The binder covered a long, mostly helical face of an ESX-1 secretion-associated protein from Rhodococcus. This surface was largely nonpolar, rich in alanine, valine, leucine and isoleucine, with a few polar and acidic side chains and a tryptophan near the end of the chain. The starting design, a minibinder of 67 residues, laid two helices against it.

Target sequence: MSLYVDHTALEEITATCGAASRTVGEVGETVPLSVDAGDATALVLGIAALLLENGGELVAALAKTSVVVAEINTAYRNGDHDLASDLTRAWTE

Starting design: MSKTDLLKKVIEDAANLFPAEALKALDKAIEAAEKDPDEVKEIVEKAKKRLKKIIKNFKEEPKEILS

The two are predicted to dock like this:
């Protein structure tokens, strides 16, 4: 059974995705922009770059999910159940 | 557990696991950097795999819940 019409539940999922996106993005705030690790400085900065790159990917995925769920909720509110079903299917492919 | 509850859990798991694994990897790499640069490479590769798996699970699990 797919998501059914429960606008409050869809709003909660939208908000949860937004909060999660911010939480993951905050990891980037803890990553040092410069570090002195002697000979290992380049390697440590490489890990920082890895964290920022992967964090950005997850932030984008969470933000996209939030937008899509909000669009599905709007489609249901407008009575466009065919659109809501199409959006759900596209999201889960 | 409702599909809504399952989706919230998937989202919350990604948001909790990613920071924990990322910060753990950073801490380990800083500690290793002063002693063994080759260990740093291993730490980076393991972290890459774990972080990519967390992202992959987040992209795939809603598909399974809604199928």
């Amino acid at each position: 059974m797919s998501l059914y019409v429960d606008h409050t539940a869809l709003e909660e999922i939208t908000a949860t995705c937004g909060a999660a996106s911010r939480t993951v993005g905050e990891v980037g705030e803890t990553v040092p922009l410069s570090v002195d690790a002697g000979d290992a400085t380049a390697l440590v900065l490489g890990i920082a770059a890895l964290l920022l790159e992967n964090g950005g990917e997850l932030v984008a995925a969470l933000a996209k999910t939030s937008v899509v769920v909000a669009e599905i909720n709007t489609a249901y509110r407008n009575g466009d159940h065919d659109l809501a079903s199409d959006l759900t299917r596209a999201w889960t492919e | 557990m409702s599909k809504t509850d399952l989706l919230k859990k998937v989202i919350e798991d990604a948001a909790n696991l990613f920071p924990a694994e990322a910060l753990k990897a950073l801490d380990k790499a800083i500690e290793a950097a002063e002693k063994d640069p080759d260990e740093v490479k291993e730490i980076v590769e393991k972290a890459k795999k774990r972080l990519k798996k967390i992202i992959k699970n987040f992209k795939e699990e809603p598909k399974e819940i809604l199928s």

All structures were modelled, and every effect on binding described here came from a calculation on the interface rather than from an experiment. Each step mutated the working design, meaning the best binder found up to that point, and was compared with it.

## Step 1: Lys63Pro

Lys63Pro, near the end of the binder's second helix, left predicted binding about the same. The lysine had rested against target Thr92. Proline met both Thr92 and Trp91, but binder Leu66 lost its own contact with Thr92, so gain and loss may have cancelled. The starting sequence remained the working design.

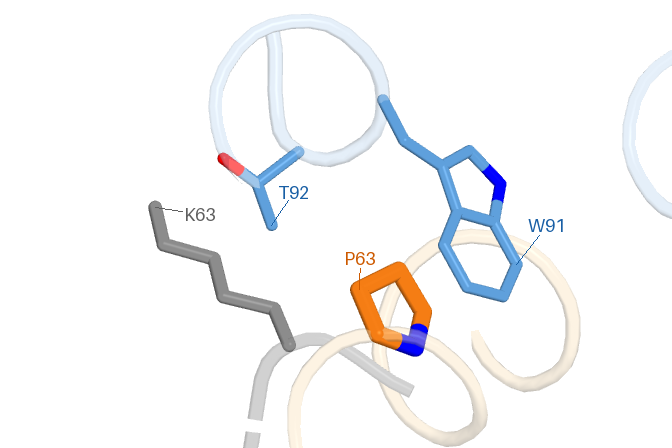
Lys63Pro beside target Trp91 and Thr92, with the old side chain in gray, the new one in orange and target residues in blue. Only one of the repeated predictions is pictured each time, with dashes for its possible hydrogen bonds; the text counts only contacts that most of the models share.

## Step 2: Val44Tyr

With Val44Tyr in the second helix, the design was predicted to bind far more tightly. Valine had reached only target Ile47, whereas tyrosine lay across Gly46, Ile47 and Leu50. Elsewhere, binder Ala14 gained a contact with target Leu58. A glycine leaves a shallow hollow on a helix, and the broad ring probably covered surface there that valine was too short to reach. The mutation was carried forward.

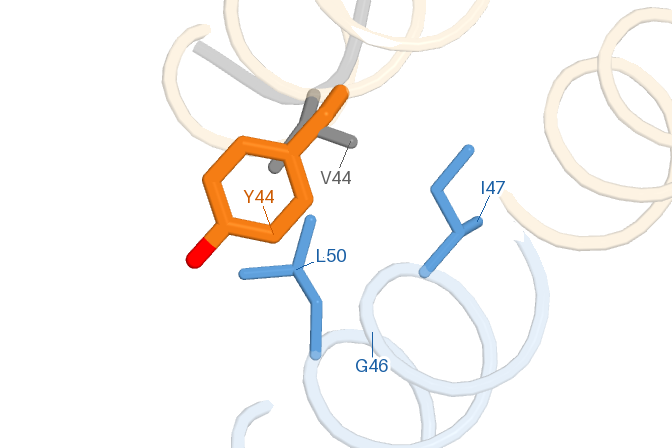
Val44Tyr with target Gly46, Ile47 and Leu50.

## Step 3: Glu12Phe and Ala29Lys

Glu12Phe and Ala29Lys, made together in the first helix, scored far below the working design. Binder Glu12 had only grazed target Thr16, and Ala29 had sat at the margin of target Val44 and Ile47. The mutant could not be placed reliably on the target, so its contacts were unknown. A charged lysine may have suited that nonpolar patch poorly, but neither mutation was tested alone. Both were discarded.

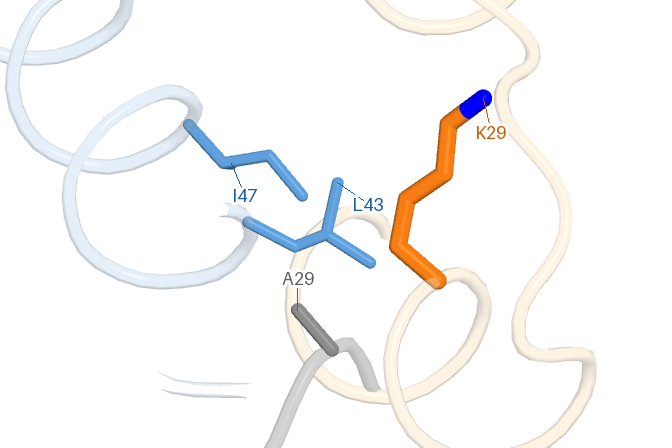
Ala29Lys with target Leu43 and Ile47.

## Step 4: Pro19Ala

Pro19Ala, in the middle of the first helix, was predicted to stabilize the complex. Proline had leaned on target Val27, while alanine only brushed Thr23 and Val27. Along the same helix, binder Lys8, Glu12 and Ala15 gained contacts with target Ile13, Thr16 and Thr23, respectively. Binder Ala14 parted from target Leu58, and Lys63 lost a hydrogen bond to the backbone of target Glu93. Because proline interrupts helical hydrogen bonding, its removal may have let the helix settle more evenly on the target. Ala19 joined Tyr44 in the working design.

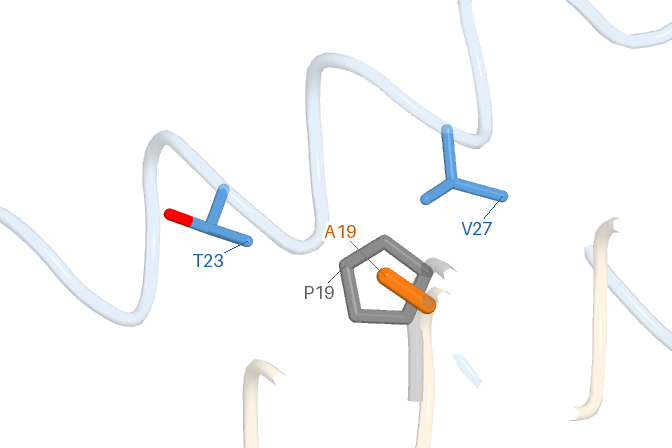
Pro19Ala with target Thr23 and Val27.

## Step 5: Lys63Met

The Lys63Met variant was predicted to bind much more weakly. Methionine touched target Thr92 just as lysine had, and the only contact lost was a distant one, between binder Ile43 and target Ile47. The contacts did not account for so large an effect. Nor did the loss of charge alone, since uncharged proline had been tolerated here. Lysine was retained.

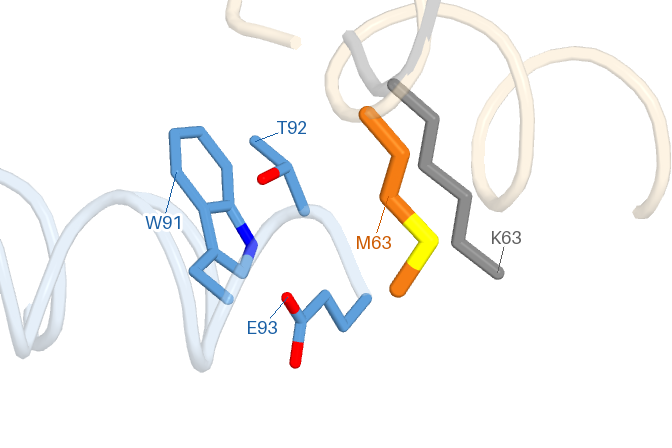
Lys63Met with target Trp91, Thr92 and Glu93.

## Step 6: Pro37Lys

Pro37Lys, at the start of the second helix, scored below the working design. Proline had made only marginal contact with target Leu43, whereas lysine lay against Asp39, Ala40 and Leu43. However, binder Lys8 lost target Ile13, and binder Ile43 lost target Ile47. Proline often fits well in the first turn of a helix, and that structural role may have been worth more than the added contacts. The mutation was dropped.

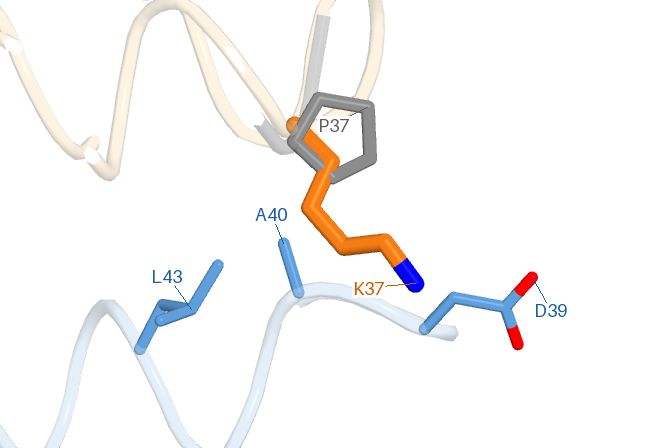
Pro37Lys with target Asp39, Ala40 and Leu43.

## Step 7: Lys59Met

Lys59Met, late in the second helix, was predicted to destabilize the complex. Lysine had formed a salt bridge with target Glu57, and methionine found no lasting partner on the target. Binder Ile43 and Leu66 also came away from target Ile47 and Thr92, respectively. Methionine has a similar length but no charge, which made the missing ion pair a plausible cause. Lys59 stayed.

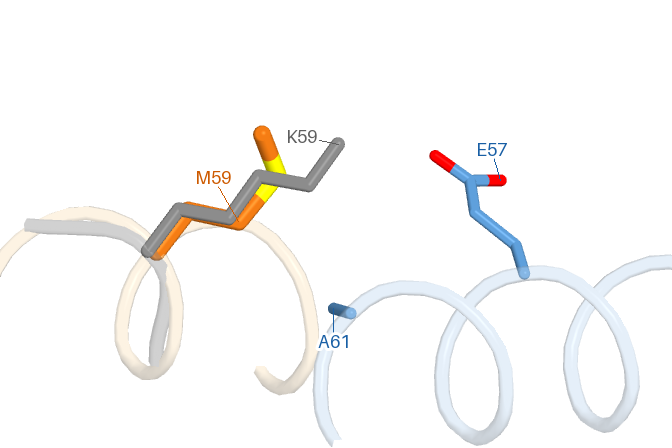
Lys59Met with target Glu57 and Ala61.

## Step 8: Phe18Leu

With Phe18Leu in the first helix, the design was predicted to bind more weakly. Phenylalanine had spanned two target helices, meeting Val24 on one and Asn54, Gly55 and Leu58 on the other. Leucine kept the latter group but lost Val24. Contacts shifted elsewhere too, with gains at binder Ala14, Ala19 and Leu26 and losses at Ala15 and Ile43. The shorter, branched side chain probably filled the groove less completely, and it was not kept.

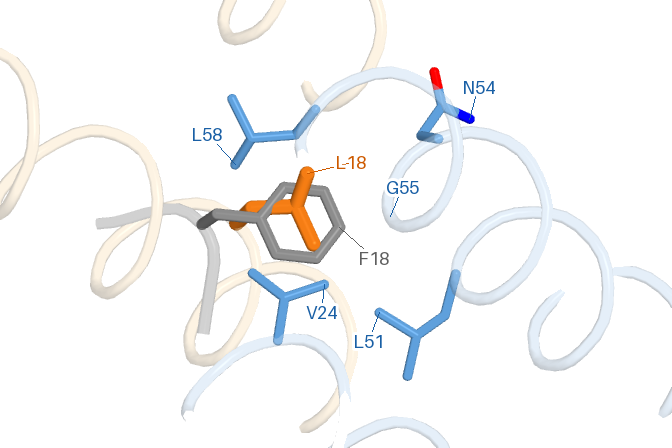
Phe18Leu with target Val24, Asn54, Gly55 and Leu58.

## Step 9: Leu51Arg

Leu51Arg, midway along the second helix, scored far below the working design. The binder's leucine had sat against target Asn54, and the arginine variant yielded no dependable model of the complex. A long, charged side chain may have been hard to accommodate so near the nonpolar center of the interface, although no contacts were available to support this. The working design was unchanged.

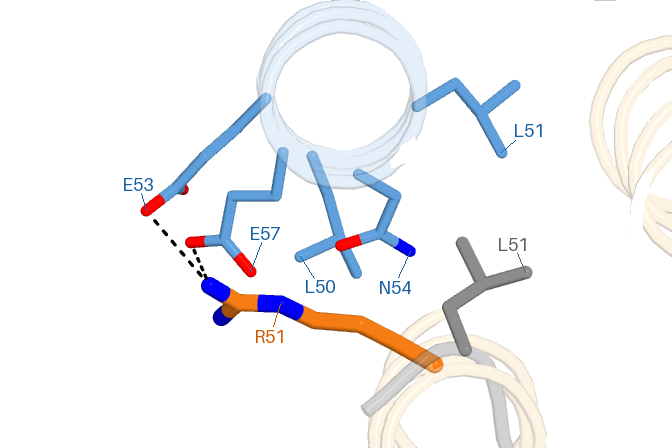
Leu51Arg with target Leu50, Glu53, Asn54 and Glu57.

## Step 10: Phe18Tyr

Phe18Tyr scored about level with the working design. Tyrosine preserved the contacts with target Val24, Gly55 and Leu58, exchanged Asn54 for Val27, and formed a hydrogen bond to the backbone of target Leu51. Binder Leu51 gained target Leu50, while binder Ile55 lost target Leu58. The groove appeared to accept another aromatic ring, with the hydrogen bond perhaps only repaying the cost of burying a hydroxyl group. Phenylalanine remained in place.

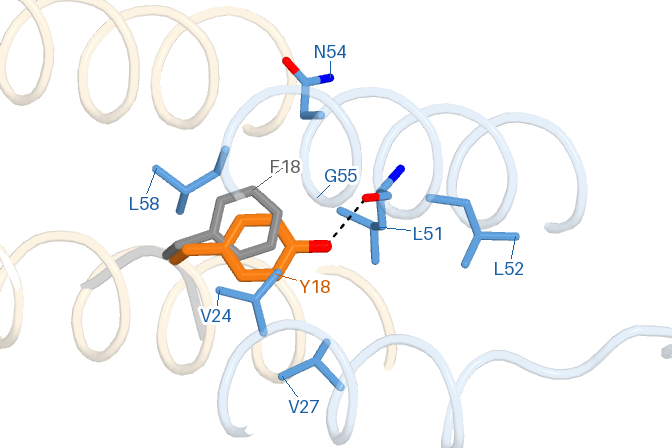
Phe18Tyr with target Val24, Val27, Leu51, Gly55 and Leu58.

## Step 11: Glu34Lys and Tyr44Arg

Together, Glu34Lys and Tyr44Arg were predicted to destabilize the complex. Glu34, at the end of the first helix, had skimmed target Asp36, Ala37 and Gly38, and lysine made no persistent contact there. Arginine at position 44 held target Ile47 but gave up Gly46 and Leu50, and binder Ile43 lost Ile47. This undid the coverage gained in step 2, a likely explanation, though a contribution from Glu34Lys could not be excluded. Neither was adopted.

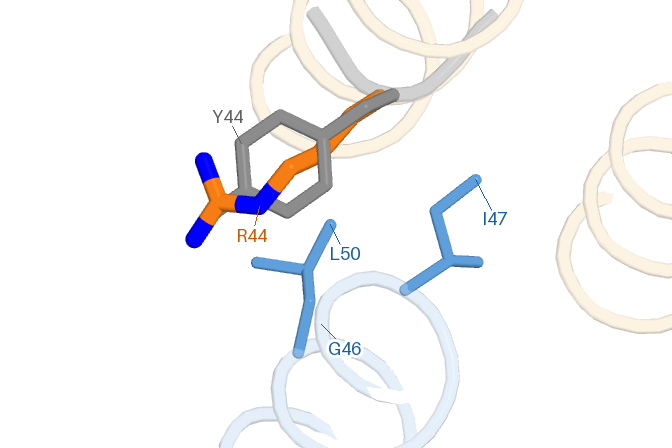
Tyr44Arg with target Gly46, Ile47 and Leu50.

## Step 12: Lys8Tyr and Glu34Leu

The variant carrying Lys8Tyr and Glu34Leu, at opposite ends of the first helix, was predicted to bind far more weakly. Tyrosine still lay against target Glu12 and Ile13 and added a hydrogen bond to the backbone of Ala9, but the salt bridge to Glu12 was gone. Leu34 did not engage the target, and binder Leu23 and Ile43 lost target Val27 and Ile47, respectively. The missing charge pair may have mattered, but the two mutations could not be separated. Both were set aside.

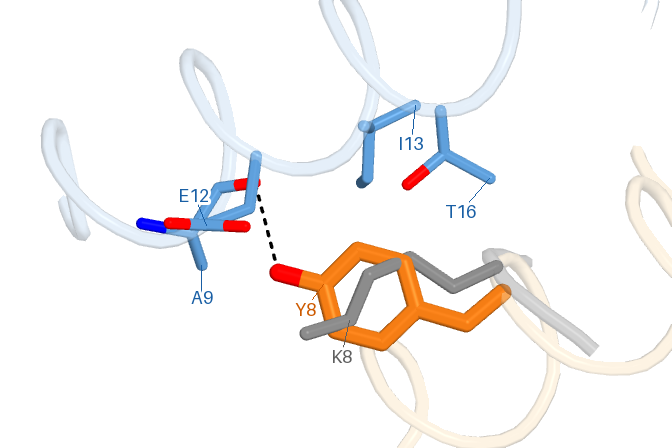
Lys8Tyr with target Ala9, Glu12 and Ile13.

## Step 13: Phe18Ser

Phe18Ser was predicted to destabilize the complex greatly. Serine lost target Val24 and Gly55 and scarcely reached Asn54 and Leu58, while binder Ile43 again lost target Ile47. A small polar side chain presumably left the groove mostly empty, consistent with a penalty larger than that of leucine. The mutation was rejected.

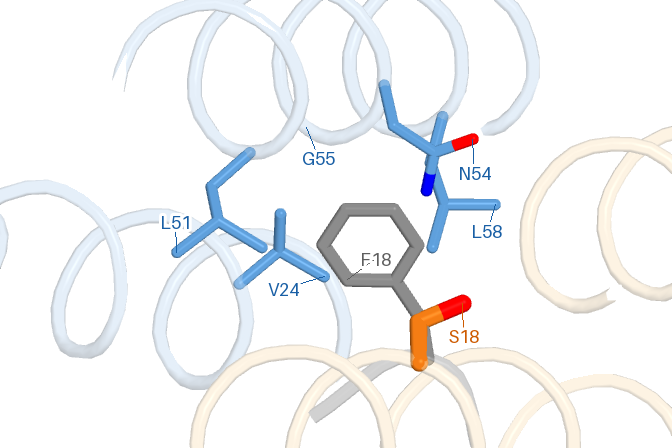
Phe18Ser with target Val24, Asn54, Gly55 and Leu58.

## Step 14: Pro37Glu

The Pro37Glu variant scored below the working design. Glutamate made fuller contact with target Leu43 than proline had, but binder Ile43 separated from target Ile47. Side chains of opposite charge had now both fared worse here, suggesting that the cost lay in removing proline from the start of the helix. Pro37 was kept.

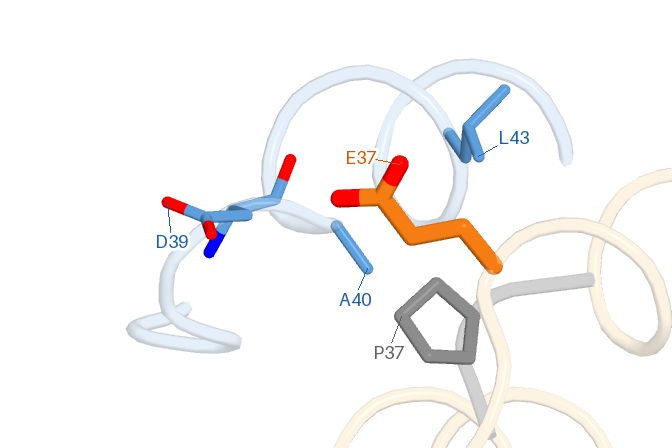
Pro37Glu with target Asp39, Ala40 and Leu43.

## Step 15: Thr4Lys

After Thr4Lys, near the binder's amino terminus, the design was predicted to bind more weakly. Lysine maintained threonine's contacts with target Ala9 and Ile13 and added a salt bridge to Glu12. On the second helix, binder Lys59 gained target Ala61, but Ile55 lost target Leu58 and Leu66 lost target Leu3 and Thr92. Since target Glu12 was already paired with binder Lys8, another positive charge may have added too little to offset those losses. Threonine stayed.

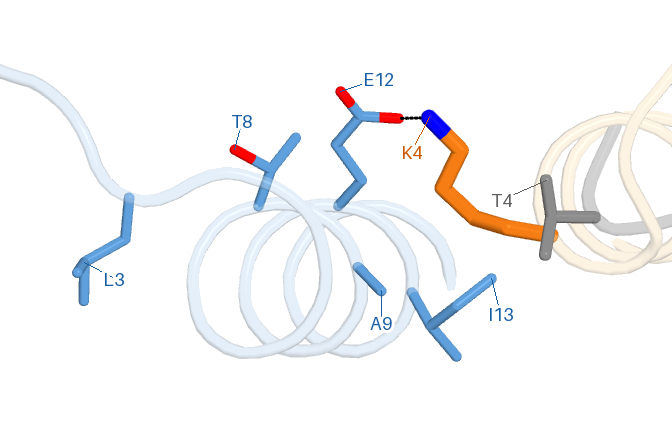
Thr4Lys with target Ala9, Glu12 and Ile13.

## Step 16: Ala15Phe

Ala15Phe, in the first helix, scored far below the working design. Alanine's methyl group had fitted against target Ala20 and Thr23, and with phenylalanine the binder's position on the target became uncertain. The helices probably approached too closely here to admit a ring. The working design kept alanine.

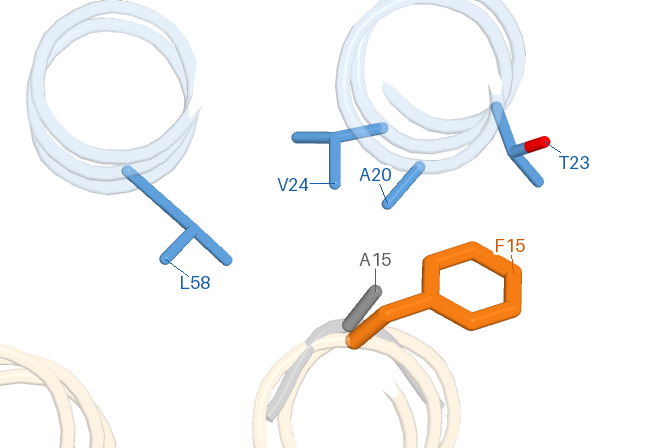
Ala15Phe with target Ala20, Thr23, Val24 and Leu58.

## Step 17: Lys52Gln

Lys52Gln, in the second helix, made no appreciable difference to predicted binding. Lysine had hydrogen-bonded to target Asn54 and formed a salt bridge with Glu57, whereas glutamine only grazed Asn54. Binder Lys59, also a partner of Glu57, may have made this bridge dispensable. Binder Leu66 lost target Leu3 and Ile43 lost target Ile47, so the latter loss was unlikely by itself to explain earlier declines. The mutation was not carried forward.

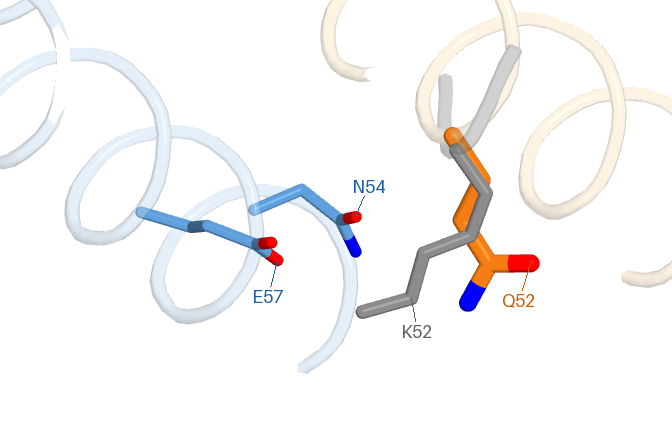
Lys52Gln with target Asn54 and Glu57.

## Step 18: Glu12Asp and Phe18His

The pair Glu12Asp and Phe18His scored on a par with the working design. The shorter aspartate loosened its contact with target Thr16. Histidine lost target Gly55 but still spanned Val24 and Leu58, and it hydrogen-bonded to Asn54. Binder Leu51 and Leu66 gained target Leu50 and Met1, respectively. Although histidine was not tested alone, the result fitted a preference at position 18 for a flat ring that reaches Val24. Neither mutation was retained.

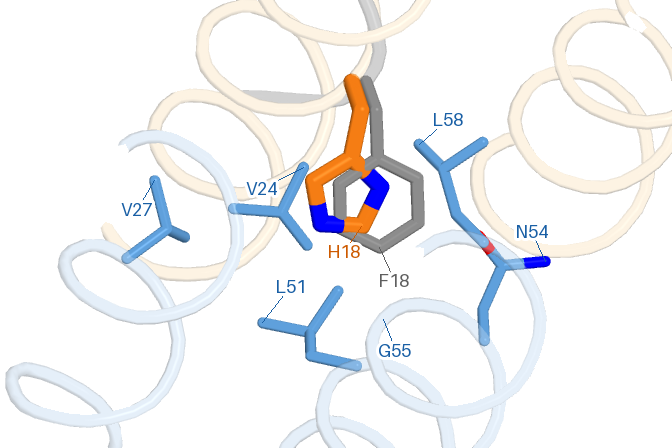
Phe18His with target Val24, Asn54, Gly55 and Leu58.

## Step 19: Lys8Arg and Val40Leu

With Lys8Arg in the first helix and Val40Leu in the second, the design was predicted to bind more tightly. Arginine preserved the salt bridge with target Glu12 and the contact with Ile13. Leucine extended valine's contact with target Leu43 to include Val44, and binder Leu26 gained target Leu51. The wider nonpolar coverage offered a plausible explanation, but either mutation could have been responsible. Both entered the working design.

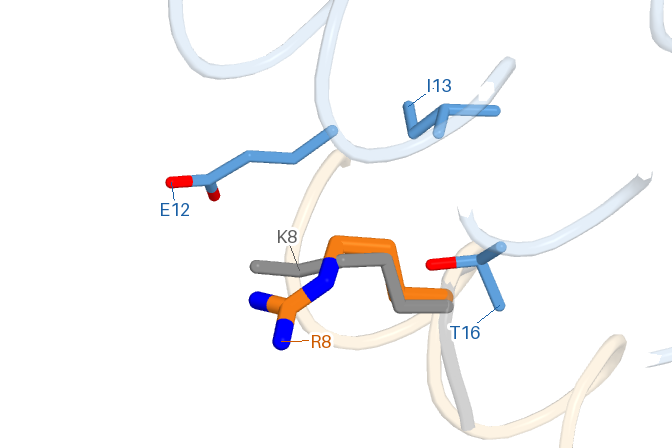
Lys8Arg with target Glu12, Ile13 and Thr16.

## The final design and the target's preferences

The best design overall combined Lys8Arg, Pro19Ala, Val40Leu and Val44Tyr. It was predicted to bind far more tightly than the starting design, and its interface was modelled with confidence.

Final design: MSKTDLLRKVIEDAANLFAAEALKALDKAIEAAEKDPDELKEIYEKAKKRLKKIIKNFKEEPKEILS

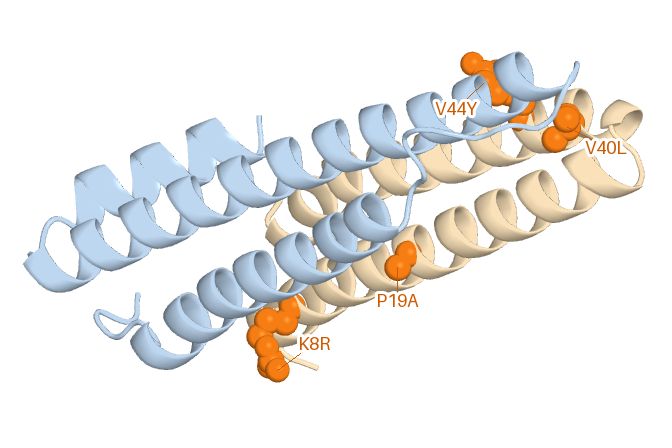
The whole final complex, with the target in pale blue, the binder in pale orange and the side chains that differ from the start as orange spheres.

The predictions favored aromatic rings where the target's helices presented a glycine: tyrosine at binder position 44, over target Gly46, Ile47 and Leu50, and a ring at position 18, between target Val24 and the stretch from Asn54 to Leu58. Around these, they favored a small residue at binder position 15 and leucine over arginine at 51, with leucine at 40 supported only in combination with Arg8. Binder Leu7, Ile11, Ile55, Phe58, Pro62 and Leu66 extended the modelled nonpolar interface but were never varied.

Positive side chains appeared useful at binder position 59, facing target Glu57, and less certainly at position 8, facing target Glu12, whereas the charge at 52 was dispensable. Alanine was preferred to proline within the first helix at position 19, while proline was preferred at 37, where the second helix began. The predictions argued against bulk at position 15, smaller nonaromatic residues at 18, methionine at 59 or 63, lysine at 4, and arginine at 51. On the weaker evidence of paired mutations, they also disfavored positive charges at 29 and 44, against the nonpolar patch around target Ile47.